# Design review: a minibinder against a fungal glutathione transferase

The starting design was a 92-residue minibinder that lay against a glutathione transferase from Agaricomycetes, mainly through its β-strands. All structures and outcomes here were predicted computationally, and none was tested experimentally.

Target sequence: MTLTIHGAPYSTCTRLVALICKEKQIPFNIQAVDLRKGEHKAPGFVAIQPFGQIPYIDDDGFILYESRAIARYLIRKYPNQGTPGLIPTDRKEEALFEQAASIESFNFNPFAAGIAYEKIFKVHRGLQTDEKVVQERVAMLSAKLDAYDVILGKQKYLAGNTVTLADLQHLPYGTLLANSGFSELFSSRPNVARWWSDLTNRPTWKDVLENLK

Starting design: GSIKVTVYLPYKKLNEDNDEDLDEDDKIKKKTLKIVKRVVKEELGVAYEVTYLMPFLYEGIMIFIYELSNGRFVNAYVDVKPEGLKILVYIQ

Modelled complex:
């Protein structure tokens, strides 16, 4: 009866799924996948998730992976509880949501992940951070956030005047960057700063960061 | 410039503090903070205040992120080995 998330509390994609569960007041448990022991590479895991990646959910036998797809599934399954409007149902409003979600996936996430890789993740492999590459990727993401500031100057959130999944999708990698010396990406533009403050101050997100186990 | 220090922590030392109510991840977090504080003092010559910001898991490596009172960031990369923990402290 309770949703099972196969994941790890400290990973970005597991955090997104958990955040949506908390926003929608969906009971869940996390079945830990021990990445340190290589459980995500085991034949049994790969039979379920061929990319060897977390998270996936098991909802009474329905297996689904890809955190952004899982989020849409869960929001639509529970339309009458928790935070309303995370995916709009009006045809035009839903189209603007999908536009904003695409903006996150193609104009934010790859650049944020690229900065995190060069500055943070590469180091564990004994490789040297190339600060020129970091600066180039920061400049690329900064240019995208200039466009965000224009959009957010016209409306409260990326898809309109109510929060959607498209906004929330920024929280896991954005929080990593903000806590890793790149907070000025989010604070230096007035509309982005207002938007980011609104998202990061959500009690659900604070709960994910502080209490997810 | 940046500073990288590798510390090897045998499992015997991980369990030395007798924190019977902590799970393994919480024991690692607690001990890693102590190691980060020591490395910061030894390498920078000042016992800056160390503020834990967040954990992160990437490709099986536990990463703890800290900010020092002088504004510098520190990452601790915890790699679990058969004999104990390999902890890389990276002072940015």
């Amino acid at each position: 009866m309770t949703l099972t998330i196969h994941g790890a509390p400290y990973s970005t994609c597991t955090r997104l799924v958990a955040l949506i569960c908390k926003e929608k007041q969906i009971p869940f448990n996390i079945q830990a996948v021990d990445l340190r022991k290589g459980e995500h590479k085991a034949p049994g895991f790969v039979a379920i998730q061929p990319f060897g990646q977390i998270p996936y959910i098991d909802d009474d036998g329905f297996i689904l992976y890809e955190s952004r797809a899982i989020a849409r599934y869960l929001i639509r399954k529970y339309p009458n509880q928790g935070t309303p409007g995370l995916i709009p149902t009006d045809r035009k409003e839903e189209a603007l949501f999908e536009q904003a979600a695409s903006i996150e996936s193609f104009n934010f996430n790859p650049f944020a992940a690229g900065i995190a890789y060069e500055k943070i993740f590469k180091v564990h492999r004994g490789l040297q951070t190339d600060e020129k590459v970091v600066q180039e990727r920061v400049a690329m993401l900064s240019a995208k956030l200039d466009a965000y500031d224009v959009i957010l100057g016209k409306q409260k959130y990326l898809a309109g005047n109510t929060v959607t999944l498209a906004d929330l999708q920024h929280l896991p990698y954005g929080t990593l960057l903000a806590n890793s010396g790149f907070s000025e990406l989010f604070s230096s533009r007035p509309n982005v700063a207002r938007w980011w403050s609104d998202l990061t101050n959500r009690p659900t997100w604070k709960d994910v960061l502080e209490n997810l186990k | 410039g940046s500073i990288k220090v590798t510390v090897y922590l045998p499992y015997k030392k991980l369990n030395e503090d007798n924190d019977e109510d902590l799970d393994e991840d919480d024991k690692i977090k607690k001990k890693t903070l102590k190691i980060v504080k020591r490395v910061v003092k030894e390498e920078l010559g000042v016992a800056y205040e160390v503020t834990y910001l967040m954990p992160f898991l990437y490709e099986g490596i536990m990463i703890f992120i800290y900010e020092l009172s002088n504004g510098r960031f520190v990452n601790a990369y915890v790699d679990v080995k058969p004999e104990g923990l390999k902890i890389l402290v990276y002072i940015q």

The binder's second strand ran through the middle of the interface. Its L57 formed a backbone-to-backbone hydrogen bond with target Y10, while binder M54, F56 and Y58 covered a surface that included target F121, H124 and L176. Later strands met the target helix carrying I120 and V123. Salt bridges joined binder D25, D26 and E59 to target R36, K213 and R125, respectively.

Each variant was compared with the working design, the best sequence up to that point.

## 1. M62Q

The mutation M62Q was made in the third strand, and the predicted outcome for binding was no change. Glutamine rested against target Y10 as methionine had, suggesting that a polar side chain of similar length could serve here. Binder D79 also gained a hydrogen bond to target H124, without evident benefit. The working design kept M62.

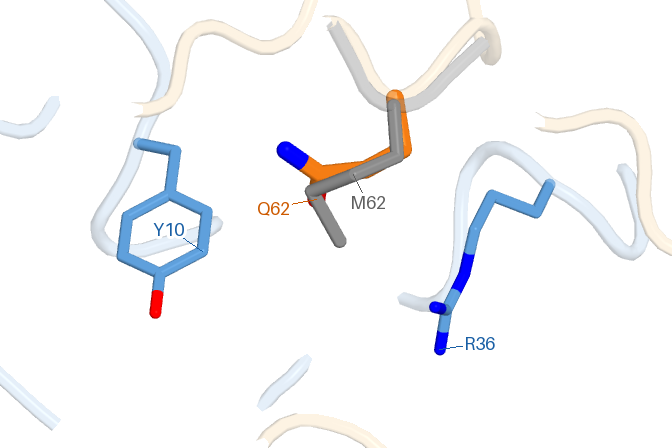
M62Q beside target Y10 and R36, with the old side chain in gray, the new one in orange and target residues in blue. Dashes in these pictures mark polar contacts in a single prediction; some don't hold up in repeat predictions, and the text doesn't count them.

## 2. M54W

Introduced into the second strand, M54W was a setback for predicted binding. Methionine had lain against target T175, L176 and N179. Tryptophan kept T175 and L176, lost N179, and reached target R15 and L209. Its rigid, bulky ring probably fitted this surface less well than the flexible methionine, despite reaching farther. M54 stayed.

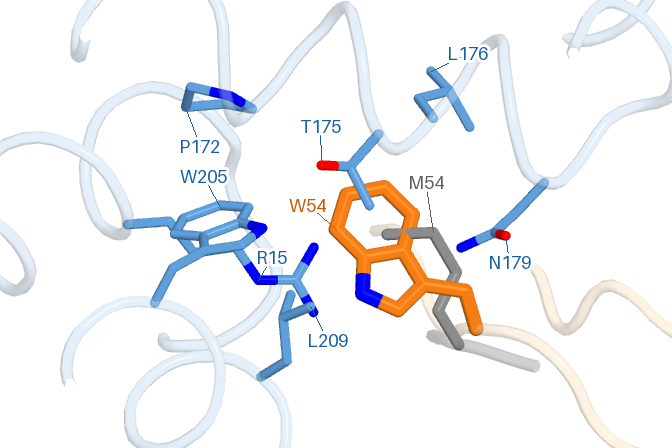
M54W among target R15, T175, L176, N179 and L209.

## 3. L53A

Computed binding was unaltered by L53A, in the second strand. Leucine had touched target N179, whereas alanine made no lasting contact. Binder M54 also lost N179, but binder Y52 now leaned on that residue and hydrogen-bonded to it, which may have offset the losses. The mutation was not kept.

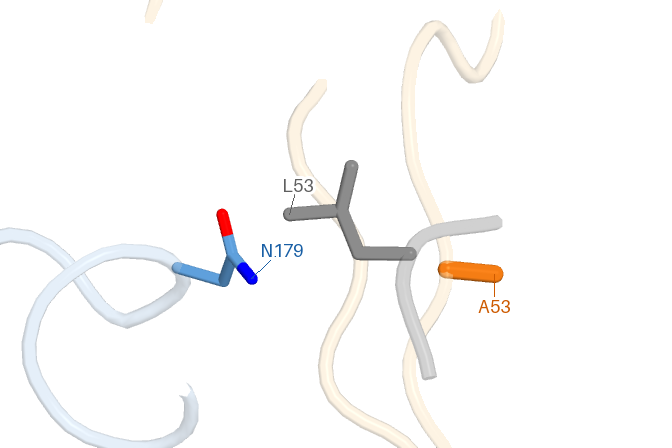
L53A near target N179.

## 4. N75Q

The fourth strand received N75Q, with no change in predicted binding. Both amides only grazed target I120, so the extra length seemed to add little. Elsewhere, binder Q92 exchanged its hydrogen bond to target K119 for a simple contact. The working design retained N75.

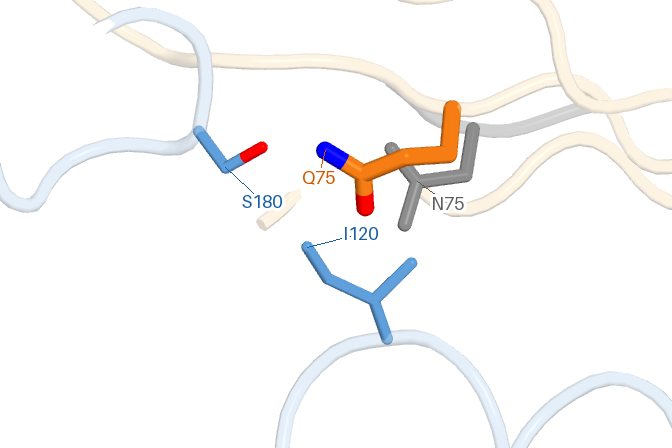
N75Q with target I120 and S180.

## 5. I61V

In the third strand, I61V was a neutral change for modelled binding. Valine, one carbon smaller, still met target H124 as isoleucine had. Binder D79 also came against H124 and hydrogen-bonded to it, again without evident benefit. I61 remained.

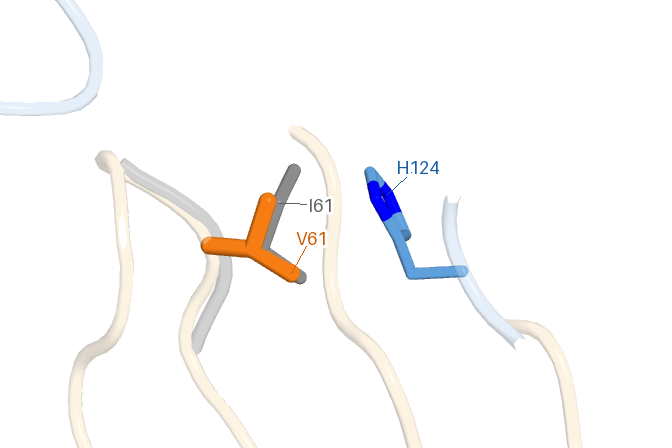
I61V next to target H124.

## 6. Y77Q

The prediction for Y77Q, in the fourth strand, was about the same binding. Tyrosine had covered target I120, V123 and H124 and hydrogen-bonded to the I120 backbone. Glutamine preserved only the hydrogen bond. Binder D26 also lost its salt bridge to target K213, binder I63 its contact with target I120, and binder Q92 its hydrogen bond to target K119. The contacts did not explain why these losses were tolerated. Y77 was retained.

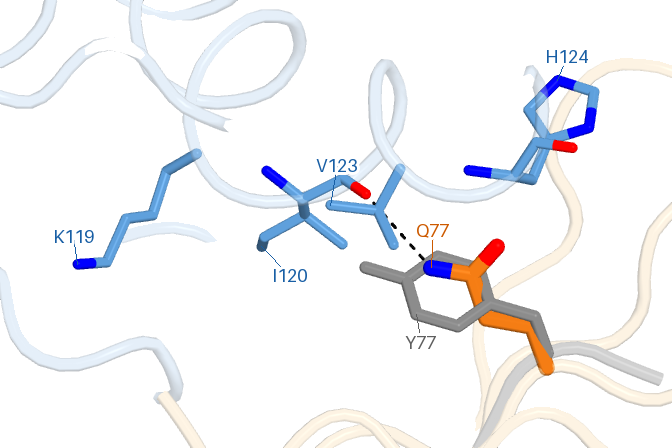
Y77Q alongside target K119, I120, V123 and H124.

## 7. Q92E

The binder's last residue was changed by Q92E, and predicted binding held level. A hydrogen bond to target K119 became a salt bridge. At a chain end, mobility and competition from water may have left the charge pair little advantage. The mutation was set aside.

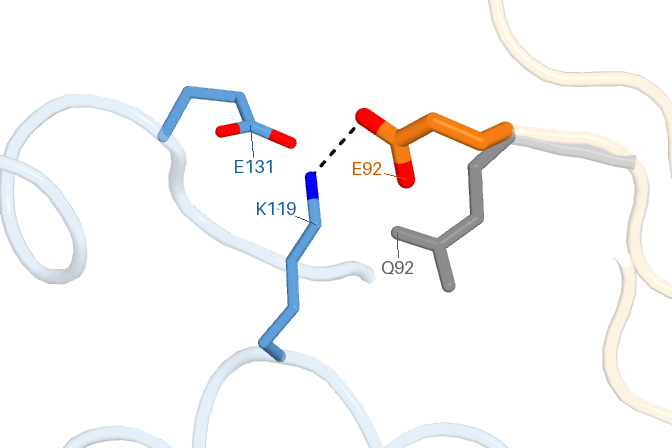
Q92E with target K119 and E131.

## 8. Y58M

Placed in the second strand, Y58M set predicted binding back. Tyrosine had contacted both target F121 and H124, while methionine reached only F121. A broad, flat ring was probably better suited to spanning these aromatic side chains. The working design kept Y58.

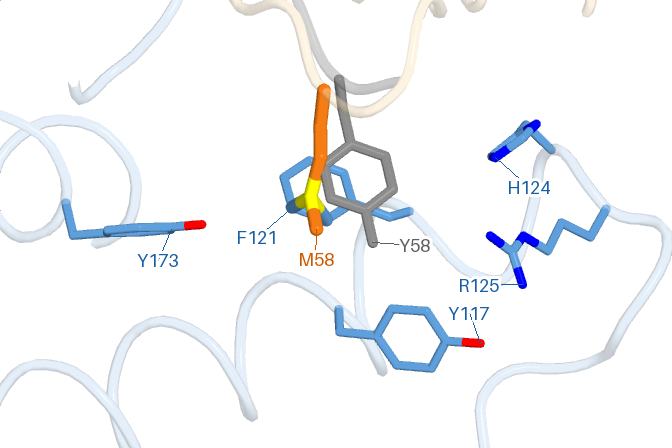
Y58M among target Y117, F121, H124, R125 and Y173.

## 9. F56Y

Weaker binding was computed for F56Y, in the second strand. Phenylalanine had sat against target T12, F121 and L176. Tyrosine kept T12 and L176 and added hydrogen bonds to the backbone of target P172 and L176, but lost F121. Those bonds may not have repaid the cost of stripping water from the hydroxyl and making room for it. The mutation was not adopted.

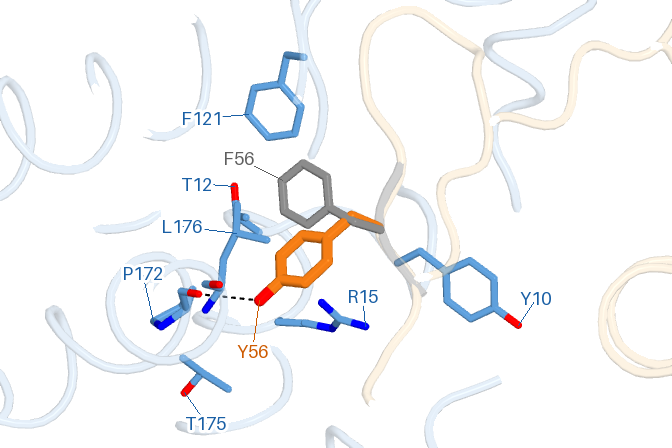
F56Y surrounded by target T12, F121, P172 and L176.

## 10. Y66F

The mutation Y66F was made in the third strand, and the modelled outcome was no change in binding. Neither ring made lasting contact with the target, so the hydroxyl probably had no role at the interface. Y66 stayed.

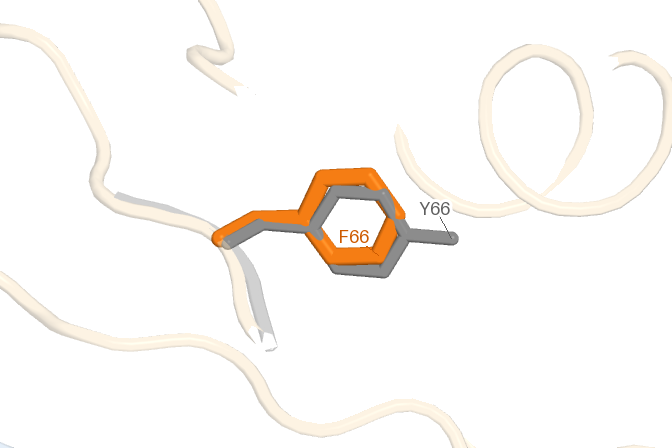
Y66F, with no target residue close enough to be drawn.

## 11. L53K

Introduced into the second strand, L53K was an improvement for predicted binding. Lysine lay against target N179 as leucine had, while binder I65 came against target S180 and binder Q92 against target K119. Since alanine had been tolerated, leucine's hydrophobic bulk seemed dispensable. Lysine's long chain and charged tip may have better suited this polar patch, although the gain could also have come through the contacts elsewhere. This variant became the working design.

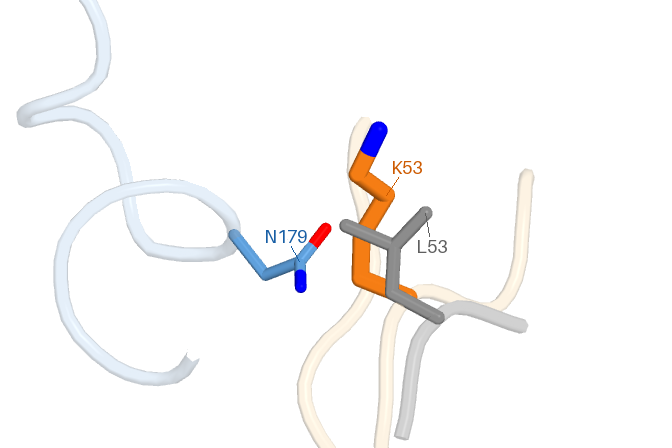
L53K beside target N179.

## 12. Y90E

With K53 in place, computed binding was unaltered by Y90E, in the fifth strand. Glutamate touched target V123 as tyrosine had, suggesting that this contact needed no aromatic ring. The working design retained Y90.

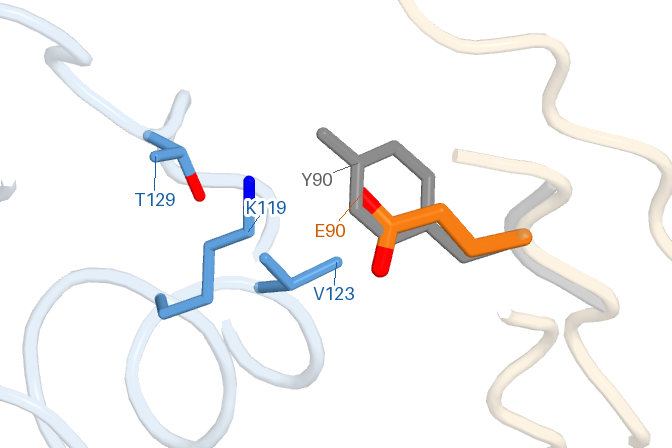
Y90E near target K119, V123 and T129.

## 13. F73Y

The fourth strand received F73Y, and predicted binding did not change. Either ring rested on S180 and G181 in a target loop, and the added hydroxyl found no hydrogen-bonding partner on the target. F73 remained.

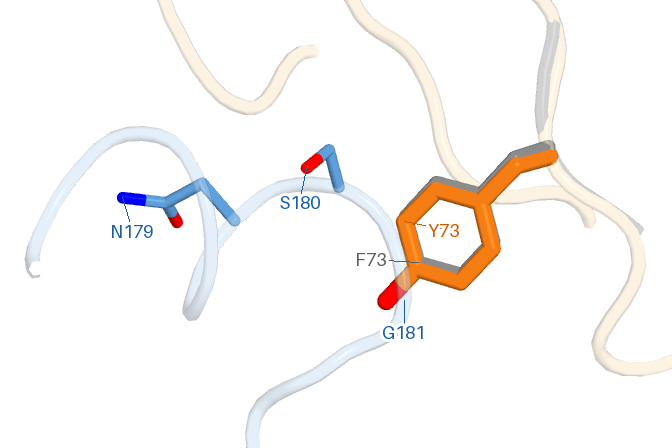
F73Y with target N179, S180 and G181.

## 14. P55V

In the second strand, P55V improved modelled binding. Like proline, valine contacted target Y10 and hydrogen-bonded through its backbone to target R15. Elsewhere, binder Q92 no longer packed against target K119, so the contacts offered no clear explanation. Valine favors β-strands, whereas proline tends to disrupt them, and it may have steadied the strand that paired with the target. P55V joined L53K in the working design.

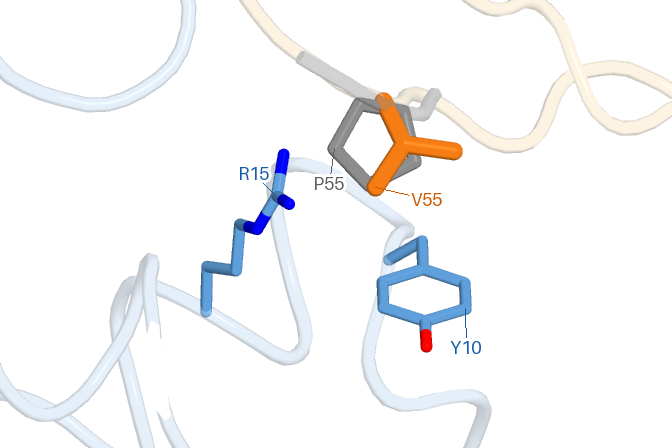
P55V next to target Y10 and R15.

## 15. F56V

Tighter binding was computed for F56V, next to the new V55. Valine kept phenylalanine's contacts with target F121 and L176 and gave up target T12. Together with the decline for tyrosine, this suggested that a compact, nonpolar, strand-favoring residue suited the site. The two mutations were tested in different backgrounds, however, so valine's advantage may have depended on K53 or V55. F56V was carried forward.

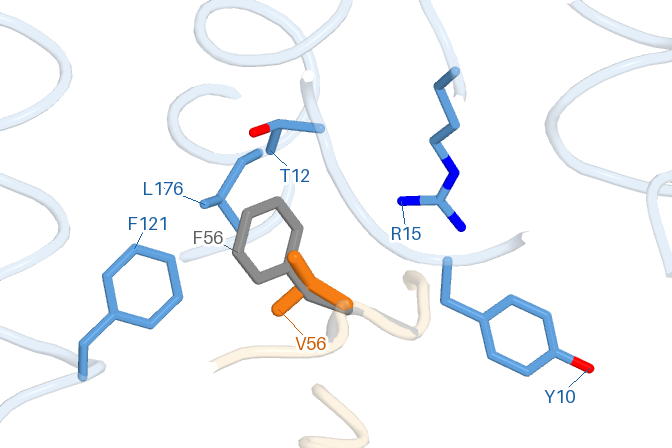
F56V among target Y10, T12, R15, F121 and L176.

## The final design

The best design combined L53K, P55V and F56V. It was predicted to bind far better than the start, and its interface was modelled with confidence.

Final sequence: GSIKVTVYLPYKKLNEDNDEDLDEDDKIKKKTLKIVKRVVKEELGVAYEVTYKMVVLYEGIMIFIYELSNGRFVNAYVDVKPEGLKILVYIQ

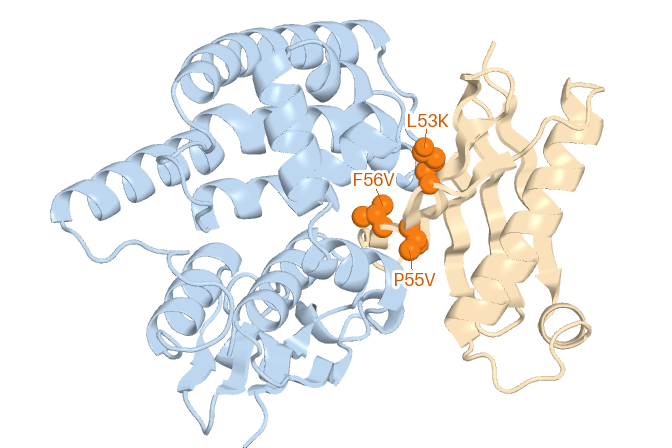
The whole final complex, with the target in pale blue, the binder in pale orange and the side chains changed by L53K, P55V and F56V as orange spheres.

## What this target wants from a binder

The predictions favored an interface built on the binder's second strand, with backbone hydrogen bonds from L57 to target Y10 and from V55 to target R15. Along that strand they preferred lysine at 53 beside target N179, flexible methionine at 54 against target T175 and L176, compact valines at 55 and 56, and an aromatic ring at 58 spanning target F121 and H124.

Binder positions 61, 62, 73, 77, 90 and 92 also met the target, but each tolerated the one substitution tried, and neither a salt bridge at 92 nor an added hydroxyl at 73 helped. The changes to avoid, according to the predictions, all lay in the second strand: tryptophan's bulk at 54, tyrosine's hydroxyl at 56, and methionine in place of the ring at 58.